A phenylalanine on one strand of our target offers a binder an aromatic surface, with the hydrophobic side of a helix close by. The target is a CDI immunity protein domain-containing protein, possibly just one domain of it, and the binder is a nanobody.

Target: MYIEKKLNFRQFIFDASRGLGCVVSEGLEYVLDNDIDDPNEFDNVTFIIGGHESSTLRPQKFVELMQVVSDSYIREYPRDKEFINQSMNMLKKRYQHFNCGE

Starting nanobody: QVQLVESGGGLVQAGGSLRLSCTASGRTSLILSMAWFRQAPGKERDRVSAILWVFGITWYHDSVKGRFTISRDNAKNTVYLQMNSLKPEDTAVYYCAADHSFTIGGGDDYDYWGQGTQVTVSS

The predicted pose of the binder on its target:
């Protein structure tokens, strides 16, 4: 399965802004609030590796790191700046009330 | 567009340790994942460990869990593989790989490769 990799991040950030995780590649995915049966039970972003291993990030940390990736993406693909910034703003608003500190 | 340079390989006795380094240069701003692969003579190349660069999310092959640790230094664009409790079966050429996407996949998923560094573990 071949996909142009620079276009994948546009889809990743768009879906994240709507609370939807993704299968990044075979054997790696992350799960956001609209991926679970009860979104009110969402408290951490879960990365699933190899179908059973997992790591978690607090939603605020996930948003912070997605901003870092977005800034690097925009530097390489400035045509996408408005789209990426809009998606990042929606993502920030989505999780601002789930955050527990900092 | 991205160059990867491995270092830190060598000869070591069983039970010993080595630390491999992989430094990225060129257009490194979009490197989102890096991995170590290894290939012993006559065998297929296997993924040893991987890291989602920005997120710090790591993966290890079962044969190295608890013995090897992957880490990163974002300021130096460098990923490390700390290899402890080395065994003769760890003998291989170790390759650093990098990619512009969030991937922890097979070798075909990685766009950039180093030239490799030899690790030899004597019994």
């Amino acid at each position: 399965m071949y996909i142009e990799k620079k276009l994948n991040f546009r889809q990743f950030i768009f879906d994240a802004s709507r609370g939807l995780g993704c299968v990044v590649s075979e054997g790696l995915e992350y799960v956001l609030d609209n991926d679970i049966d009860d979104p009110n039970e969402f408290d951490n972003v879960t990365f699933i590796i190899g179908g059973h291993e997992s790591s978690t990030l607090r939603p605020q940390k996930f948003v912070e790191l997605m901003q870092v990736v977005s800034d690097s993406y925009i530097r390489e693909y400035p045509r996408d700046k408005e789209f990426i910034n809009q998606s990042m703003n929606m993502l920030k608003k989505r999780y601002q009330h789930f955050n527990c500190g900092e | 567009q991205v160059q990867l340079v491995e270092s830190g390989g060598g000869l070591v006795q069983a039970g010993g340790s080595l630390r491999l380094s992989c430094t990225a240069s060129g257009r490194t701003s979009l490197i989102l994942s890096m991995a170590w692969f290894r290939q012993a003579p006559g065998k297929e190349r296997d993924r040893v460990s991987a890291i989602l660069w920005v997120f710090g999310i790591t993966w290890y092959h079962d044969s190295v869990k608890g013995r090897f640790t992957i880490s990163r230094d974002n300021a130096k664009n460098t990923v490390y593989l700390q290899m402890n409790s080395l065994k003769p079966e760890d003998t291989a050429v170790y390759y650093c790989a990098a990619d512009h996407s969030f991937t922890i996949g097979g070798g075909d998923d990685y766009d950039y490769w180093g030239q490799g560094t030899q690790v030899t573990v004597s019994s």

Every structure and outcome here is computed, with each change judged from a predicted interface rather than an experiment. Numbering runs sequentially along each chain, without an antibody scheme.

That phenylalanine is target Phe47, and the nanobody's CDR2 loop covers it. CDR1 lies along the helix bearing target Ser72 and Glu76, while CDR3 reaches target Phe12 and Ser25. Each round makes substitutions in the incumbent, the best nanobody so far.

## Round 1: Positions 29 and 102

We change Ser29 to Asp and Phe102 to Ile, and predicted binding is weaker. In the incumbent, Ser29 hydrogen-bonds to target Ser72 and Glu76, and Phe102 rests against target Phe12 and Val24. The variant has no reliable pose, so we can only infer causes: aspartate may repel Glu76, and isoleucine offers less surface than a ring.

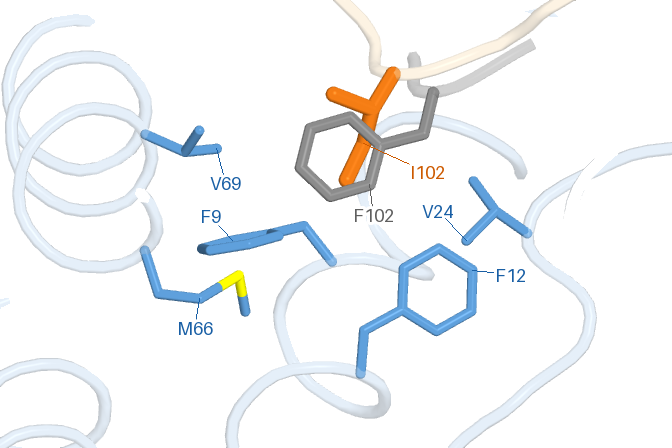
Phe102 to Ile near target Phe12 and Val24, with the old side chain gray, the new one orange and target residues blue. Here and below, any dashes link polar atoms that lie close in one sampled model; only those that persist from model to model count as bonds in the text.

## Round 2: Positions 30, 55 and 57

Leu30 to Val, Phe55 to Ile and Ile57 to Val rank far worse. Leu30 normally lies against target Ser72, Tyr73, Glu76 and Tyr77. Phe55 nestles among target Phe47, Leu57, Phe62, Leu65 and Met66, and Ile57 also touches Phe47. Shrinking all three plausibly leaves gaps, though the new arrangement is uncertain.

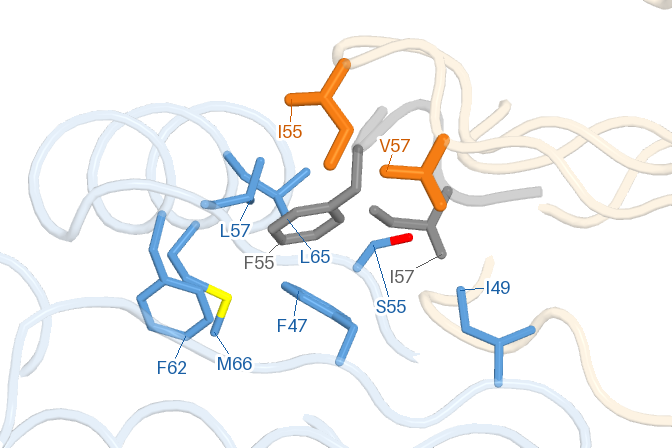
Phe55 to Ile and Ile57 to Val near target Phe47, Leu65 and Met66.

## Round 3: Positions 110 and 111

Tyr110 to Asp with Asp111 to Tyr is predicted to be neutral. Neither new CDR3 residue holds a steady contact, and Asp111's salt bridge to target Lys5 disappears. The pose shifts, with Phe102 trading target Val24 for Phe9 and Tyr73. That bridge looks dispensable, and the incumbent stays.

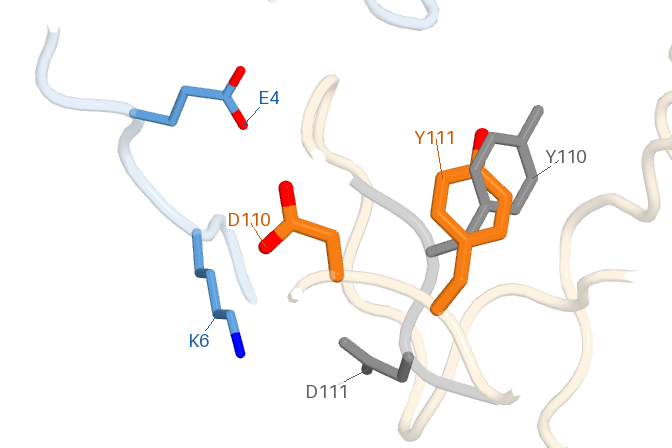
Tyr110 to Asp and Asp111 to Tyr near target Glu4 and Lys6, with the old binder laid onto the new pose.

## Round 4: Positions 29 and 55

With Ser29 to His and Phe55 to Gly, the nanobody scores far below the incumbent. No dependable pose emerges. Glycine removes the entire ring from the target's hydrophobic patch, and histidine may crowd the helix where serine makes hydrogen bonds.

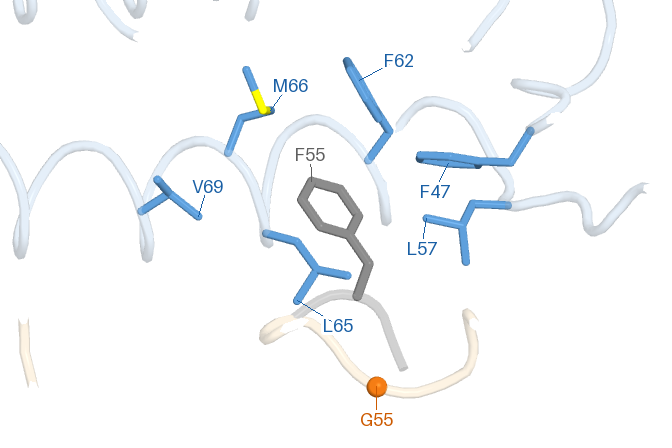
Phe55 to Gly, laid onto the earlier pose, near target Phe47, Phe62 and Leu65.

## Round 5: Positions 30, 52 and 55

Leu30 to Phe, Leu52 to Met and Phe55 to Leu make predicted binding much weaker. Leu52 in the incumbent touches target Leu28. All the replacements are hydrophobic, so shape may matter, but without a trustworthy pose we cannot single out a cause.

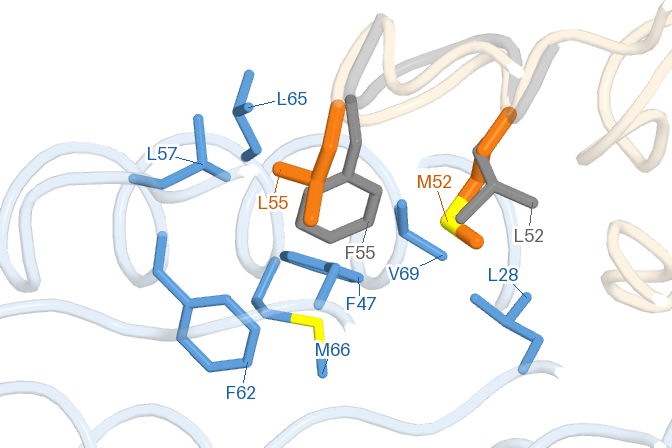
Phe55 to Leu and Leu52 to Met, laid onto the earlier pose, near target Leu28 and Phe47.

## Round 6: Positions 32, 55 and 101

Next come Leu32 to Lys, Phe55 to Lys and Ser101 to Asn, predicted to be strongly deleterious. Leu32 normally meets target Val69, while Ser101 has no stable partner. The placement is unresolved, but burying lysines against nonpolar surface would be costly.

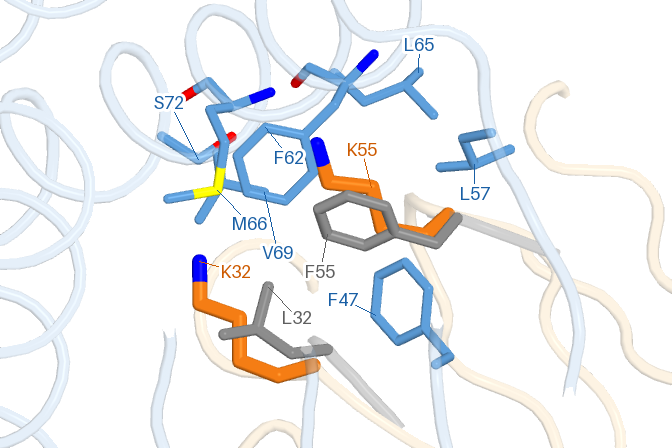
Phe55 to Lys and Leu32 to Lys, laid onto the earlier pose, near target Phe47 and Val69.

## Round 7: Positions 57, 105 and 110

Ile57 to Leu, Gly105 to Tyr and Tyr110 to Leu rank about level with the incumbent, which we keep. The leucine at 57 preserves packing on target Phe47, and position 110 stays uninvolved. Tyr105 reaches target Lys5, but Ile104 loses its backbone hydrogen bond to target Ser25, so gains and losses may cancel.

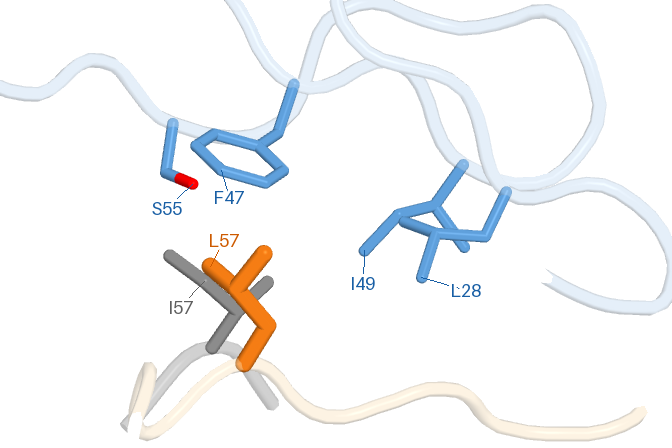
Ile57 to Leu near target Phe47 and Ile49.

## Round 8: Positions 30 and 102

The variant with Leu30 to Arg and Phe102 to Met is predicted to bind far more weakly. Arginine could in principle pair with target Glu76, yet no convincing pose forms. Losing both leucine's compact packing and the rigid ring beside target Phe12 may be responsible.

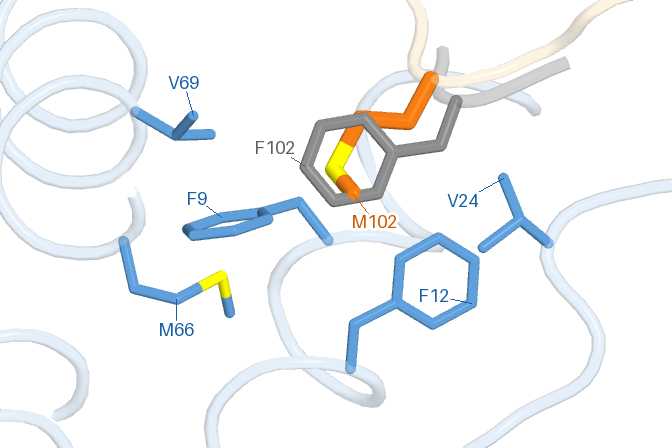
Phe102 to Met near target Phe9, Phe12 and Val24.

## Round 9: Positions 30 and 102 again

Leu30 to Lys and Phe102 to Tyr also rank far worse. The pose is again uncertain. Lysine brings charge to the target's helix, and tyrosine keeps the ring but adds a hydroxyl in nonpolar surroundings. Either could hurt.

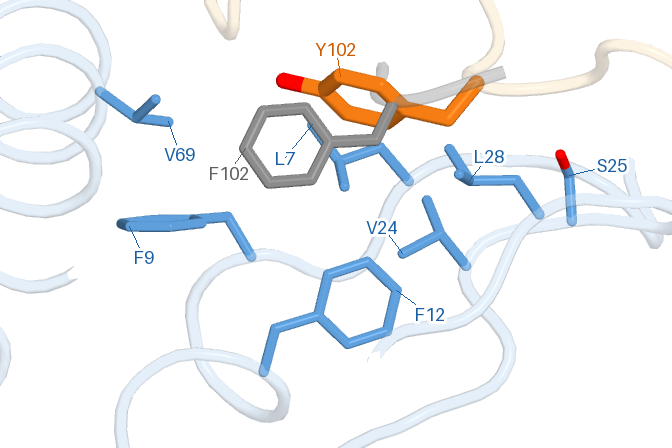
Phe102 to Tyr near target Phe12, Val24 and Ser25.

## Round 10: Positions 55 and 101

Pairing Phe55 to Ile with Ser101 to Asp leaves predicted binding much weaker. The complex cannot be placed with confidence. Since Ser101 has no steady contact to lose, suspicion falls on removing the ring beside target Phe47, although the added charge may contribute.

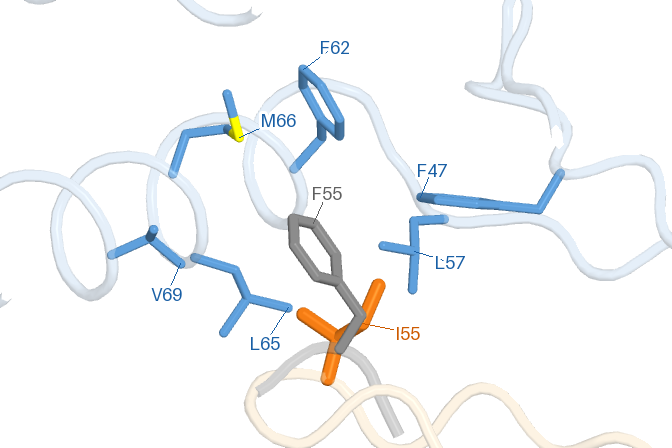
Phe55 to Ile, laid onto the earlier pose, near target Phe47, Leu57 and Met66.

## Round 11: Positions 27 and 57

Arg27 to Asn and Ile57 to Trp score far below the incumbent. Asparagine cannot reproduce Arg27's salt bridge to target Glu76, and tryptophan may be too bulky beside target Phe47. We have no reliable structure to check either idea.

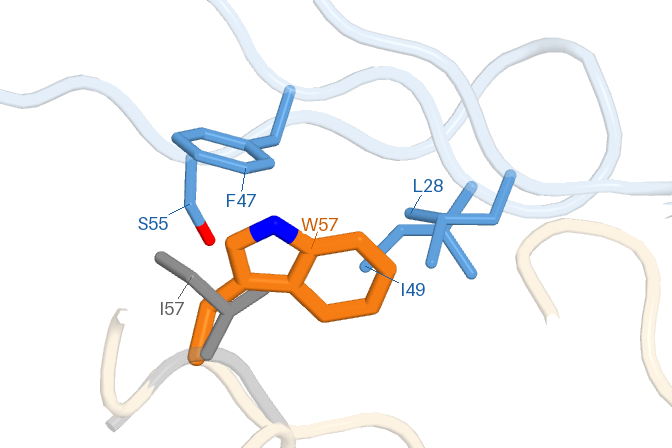
Ile57 to Trp, laid onto the earlier pose, near target Phe47 and Ile49.

## Round 12: Positions 29 and 30

Ser29 to Lys with Leu30 to Phe is predicted to be deleterious. No clear pose results. A long, flexible lysine may fit poorly where serine meets target Ser72 and Glu76, but its effect is entangled with that of the new ring.

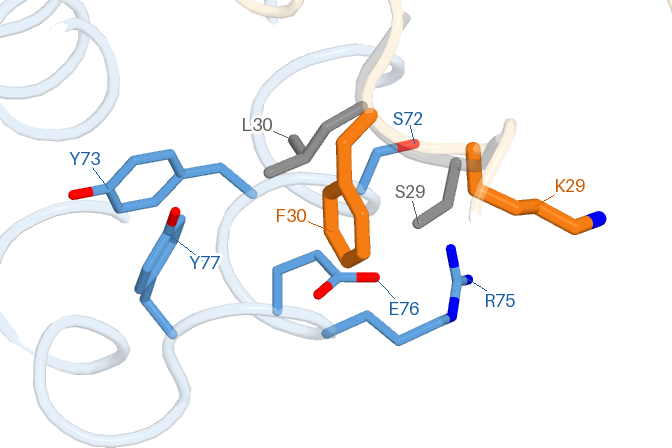
Leu30 to Phe and Ser29 to Lys, laid onto the earlier pose, near target Ser72, Tyr73 and Glu76.

## Round 13: Positions 29 and 30 again

Ser29 to Pro with Leu30 to Phe ranks better and becomes the incumbent. In a shifted pose, Phe30 covers target Ser72, Tyr73 and Glu76 and extends to Phe9 and Val69. Pro29 only grazes Glu76, and Arg27's salt bridge is lost. The previous variant differs only at position 29, so proline suits this setting better than lysine, perhaps by stiffening CDR1.

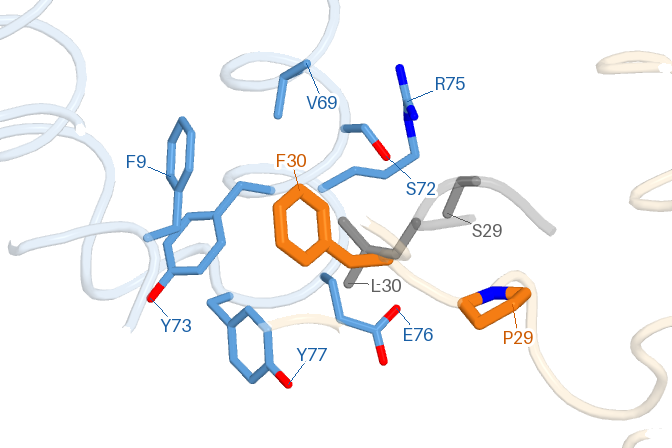
Leu30 to Phe and Ser29 to Pro near target Phe9, Tyr73 and Glu76.

## Round 14: Positions 30, 54 and 105

Phe30 to Tyr, Val54 to Met and Gly105 to Phe are predicted to be highly deleterious. The incumbent's Val54 contacts target Leu65, Val68 and Val69, and Gly105 makes a backbone hydrogen bond with target Glu26. Each substitution adds bulk, so crowding is plausible, though the pose is undetermined.

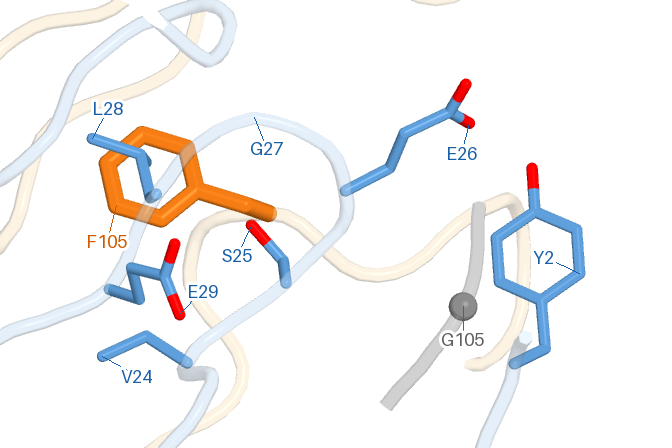
Gly105 to Phe, laid onto the earlier pose, near target Ser25, Glu26 and Gly27.

## Round 15: Positions 57, 58 and 109

With Ile57 to Gly, Thr58 to Ser and Asp109 to Leu, the nanobody is predicted to bind more tightly, and all three carry forward. Position 57 gives up packing on target Phe47 and Ile49, while Ser58 remains a light contact. Leu109 keeps a backbone hydrogen bond to target Lys6 and adds packing against it. The pose shifts, letting Phe55 reach target Phe12 and hydrogen-bond through the backbone to Ser55. Smaller side chains may let CDR2 resettle, but the credit cannot be divided.

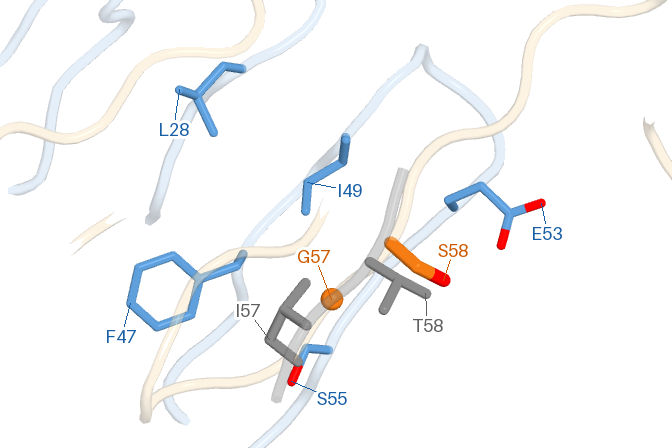
Ile57 to Gly and Thr58 to Ser near target Ile49, Glu53 and Ser55.

## Round 16: Positions 29 and 101

Pro29 to Ala and Ser101 to Tyr rank far worse. Position 29 loses the backbone hydrogen bond to target Ser72 that proline makes in the incumbent. Tyr101 extends its packing from target Lys6 to Leu7 and Asn8, but Phe30 and Phe55 both leave target Val69, and Phe55 leaves Leu65. The added contact may come at the expense of the hydrophobic core.

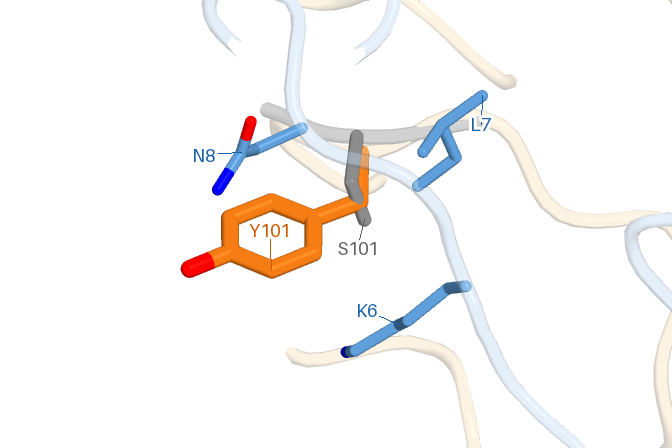
Ser101 to Tyr near target Lys6, Leu7 and Asn8.

## Round 17: Positions 52 and 100

After Leu52 to Val and His100 to Asn, predicted binding is much stronger, and this becomes the incumbent. Val52 keeps target Ile49 but releases Leu28 and Phe47. Asn100 hydrogen-bonds to target Tyr77, which histidine only brushes. Trp53 now meets target Val68 and Val69, and Arg27 regains target Glu76, although Phe55 loses its recent gains. Both the new bond and a roomier CDR2 may help.

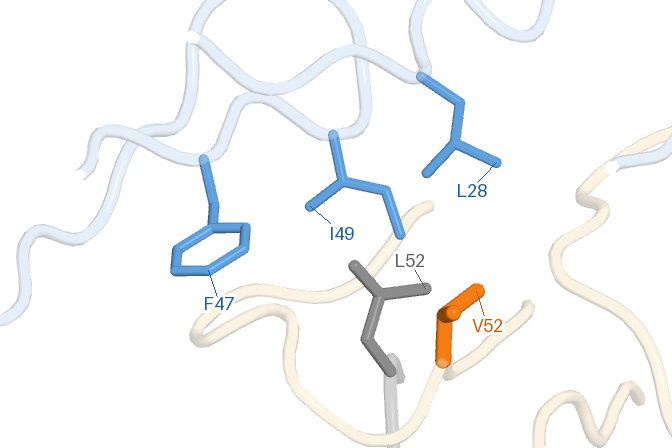
Leu52 to Val near target Leu28, Phe47 and Ile49.

## Round 18: Positions 57, 99 and 101

Gly57 to Ser, Asp99 to Glu and Ser101 to Thr score far below the incumbent. There, Asp99 forms a salt bridge with target Lys6, Ser101 lies against that lysine, and Gly57 skims the target's strands. The variant has no credible pose, which suggests little room for even modest enlargement at one or more of these positions.

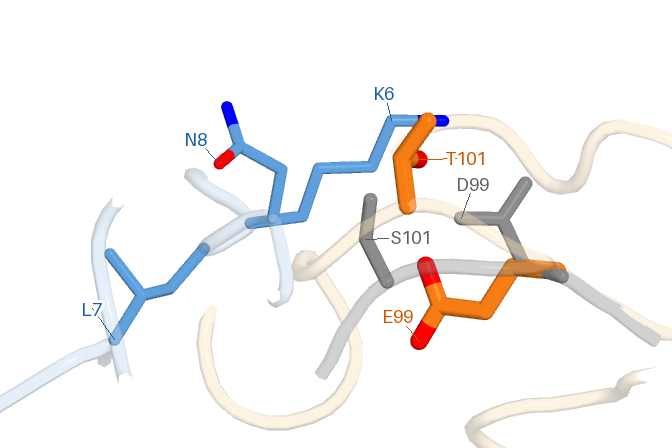
Ser101 to Thr and Asp99 to Glu, laid onto the earlier pose, near target Lys6, Leu7 and Asn8.

## The design and its target

The best design comes from round 17. It ranks far above the start, with a confidently predicted interface, and carries Pro29, Phe30, Val52, Gly57, Ser58, Asn100 and Leu109.

Final nanobody: QVQLVESGGGLVQAGGSLRLSCTASGRTPFILSMAWFRQAPGKERDRVSAIVWVFGGSWYHDSVKGRFTISRDNAKNTVYLQMNSLKPEDTAVYYCAADNSFTIGGGDLYDYWGQGTQVTVSS

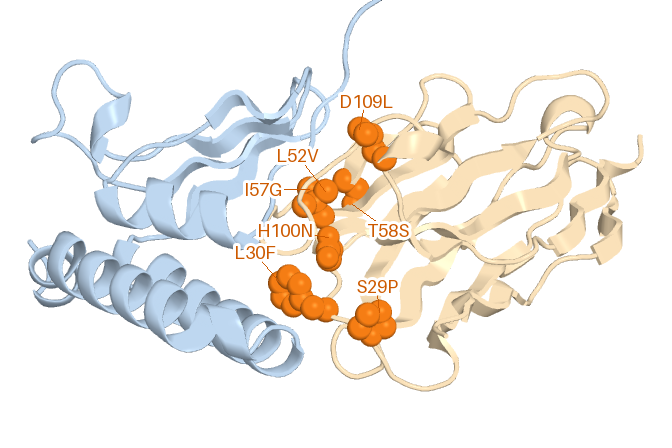
The final complex, with the target pale blue, the binder pale orange and side chains that differ from the start as orange spheres.

The predictions favor a hydrophobic core with phenylalanine at binder positions 30, 55 and 102. Phe30, paired with Pro29, covers the target helix from Val69 to Tyr77. Phe55 ends up against target Leu28, Tyr30 and Phe47, and Phe102 against target Leu7, Phe9 and Phe12. Trp53 and Val54 cover the helix's nonpolar side, with small residues preferred at binder positions 52, 57 and 58.

Around that core, they favor well-matched polar partners: Arg27 for target Glu76, Asn100 for target Tyr77, and Asp99 and Asp111 for target Lys6, against which Ser101 and Leu109 also rest.

They disfavor charge on the hydrophobic surfaces, replacing Phe55 or Phe102, and enlarging Ser101. Because every round combines substitutions, these preferences are inferences from groups of changes.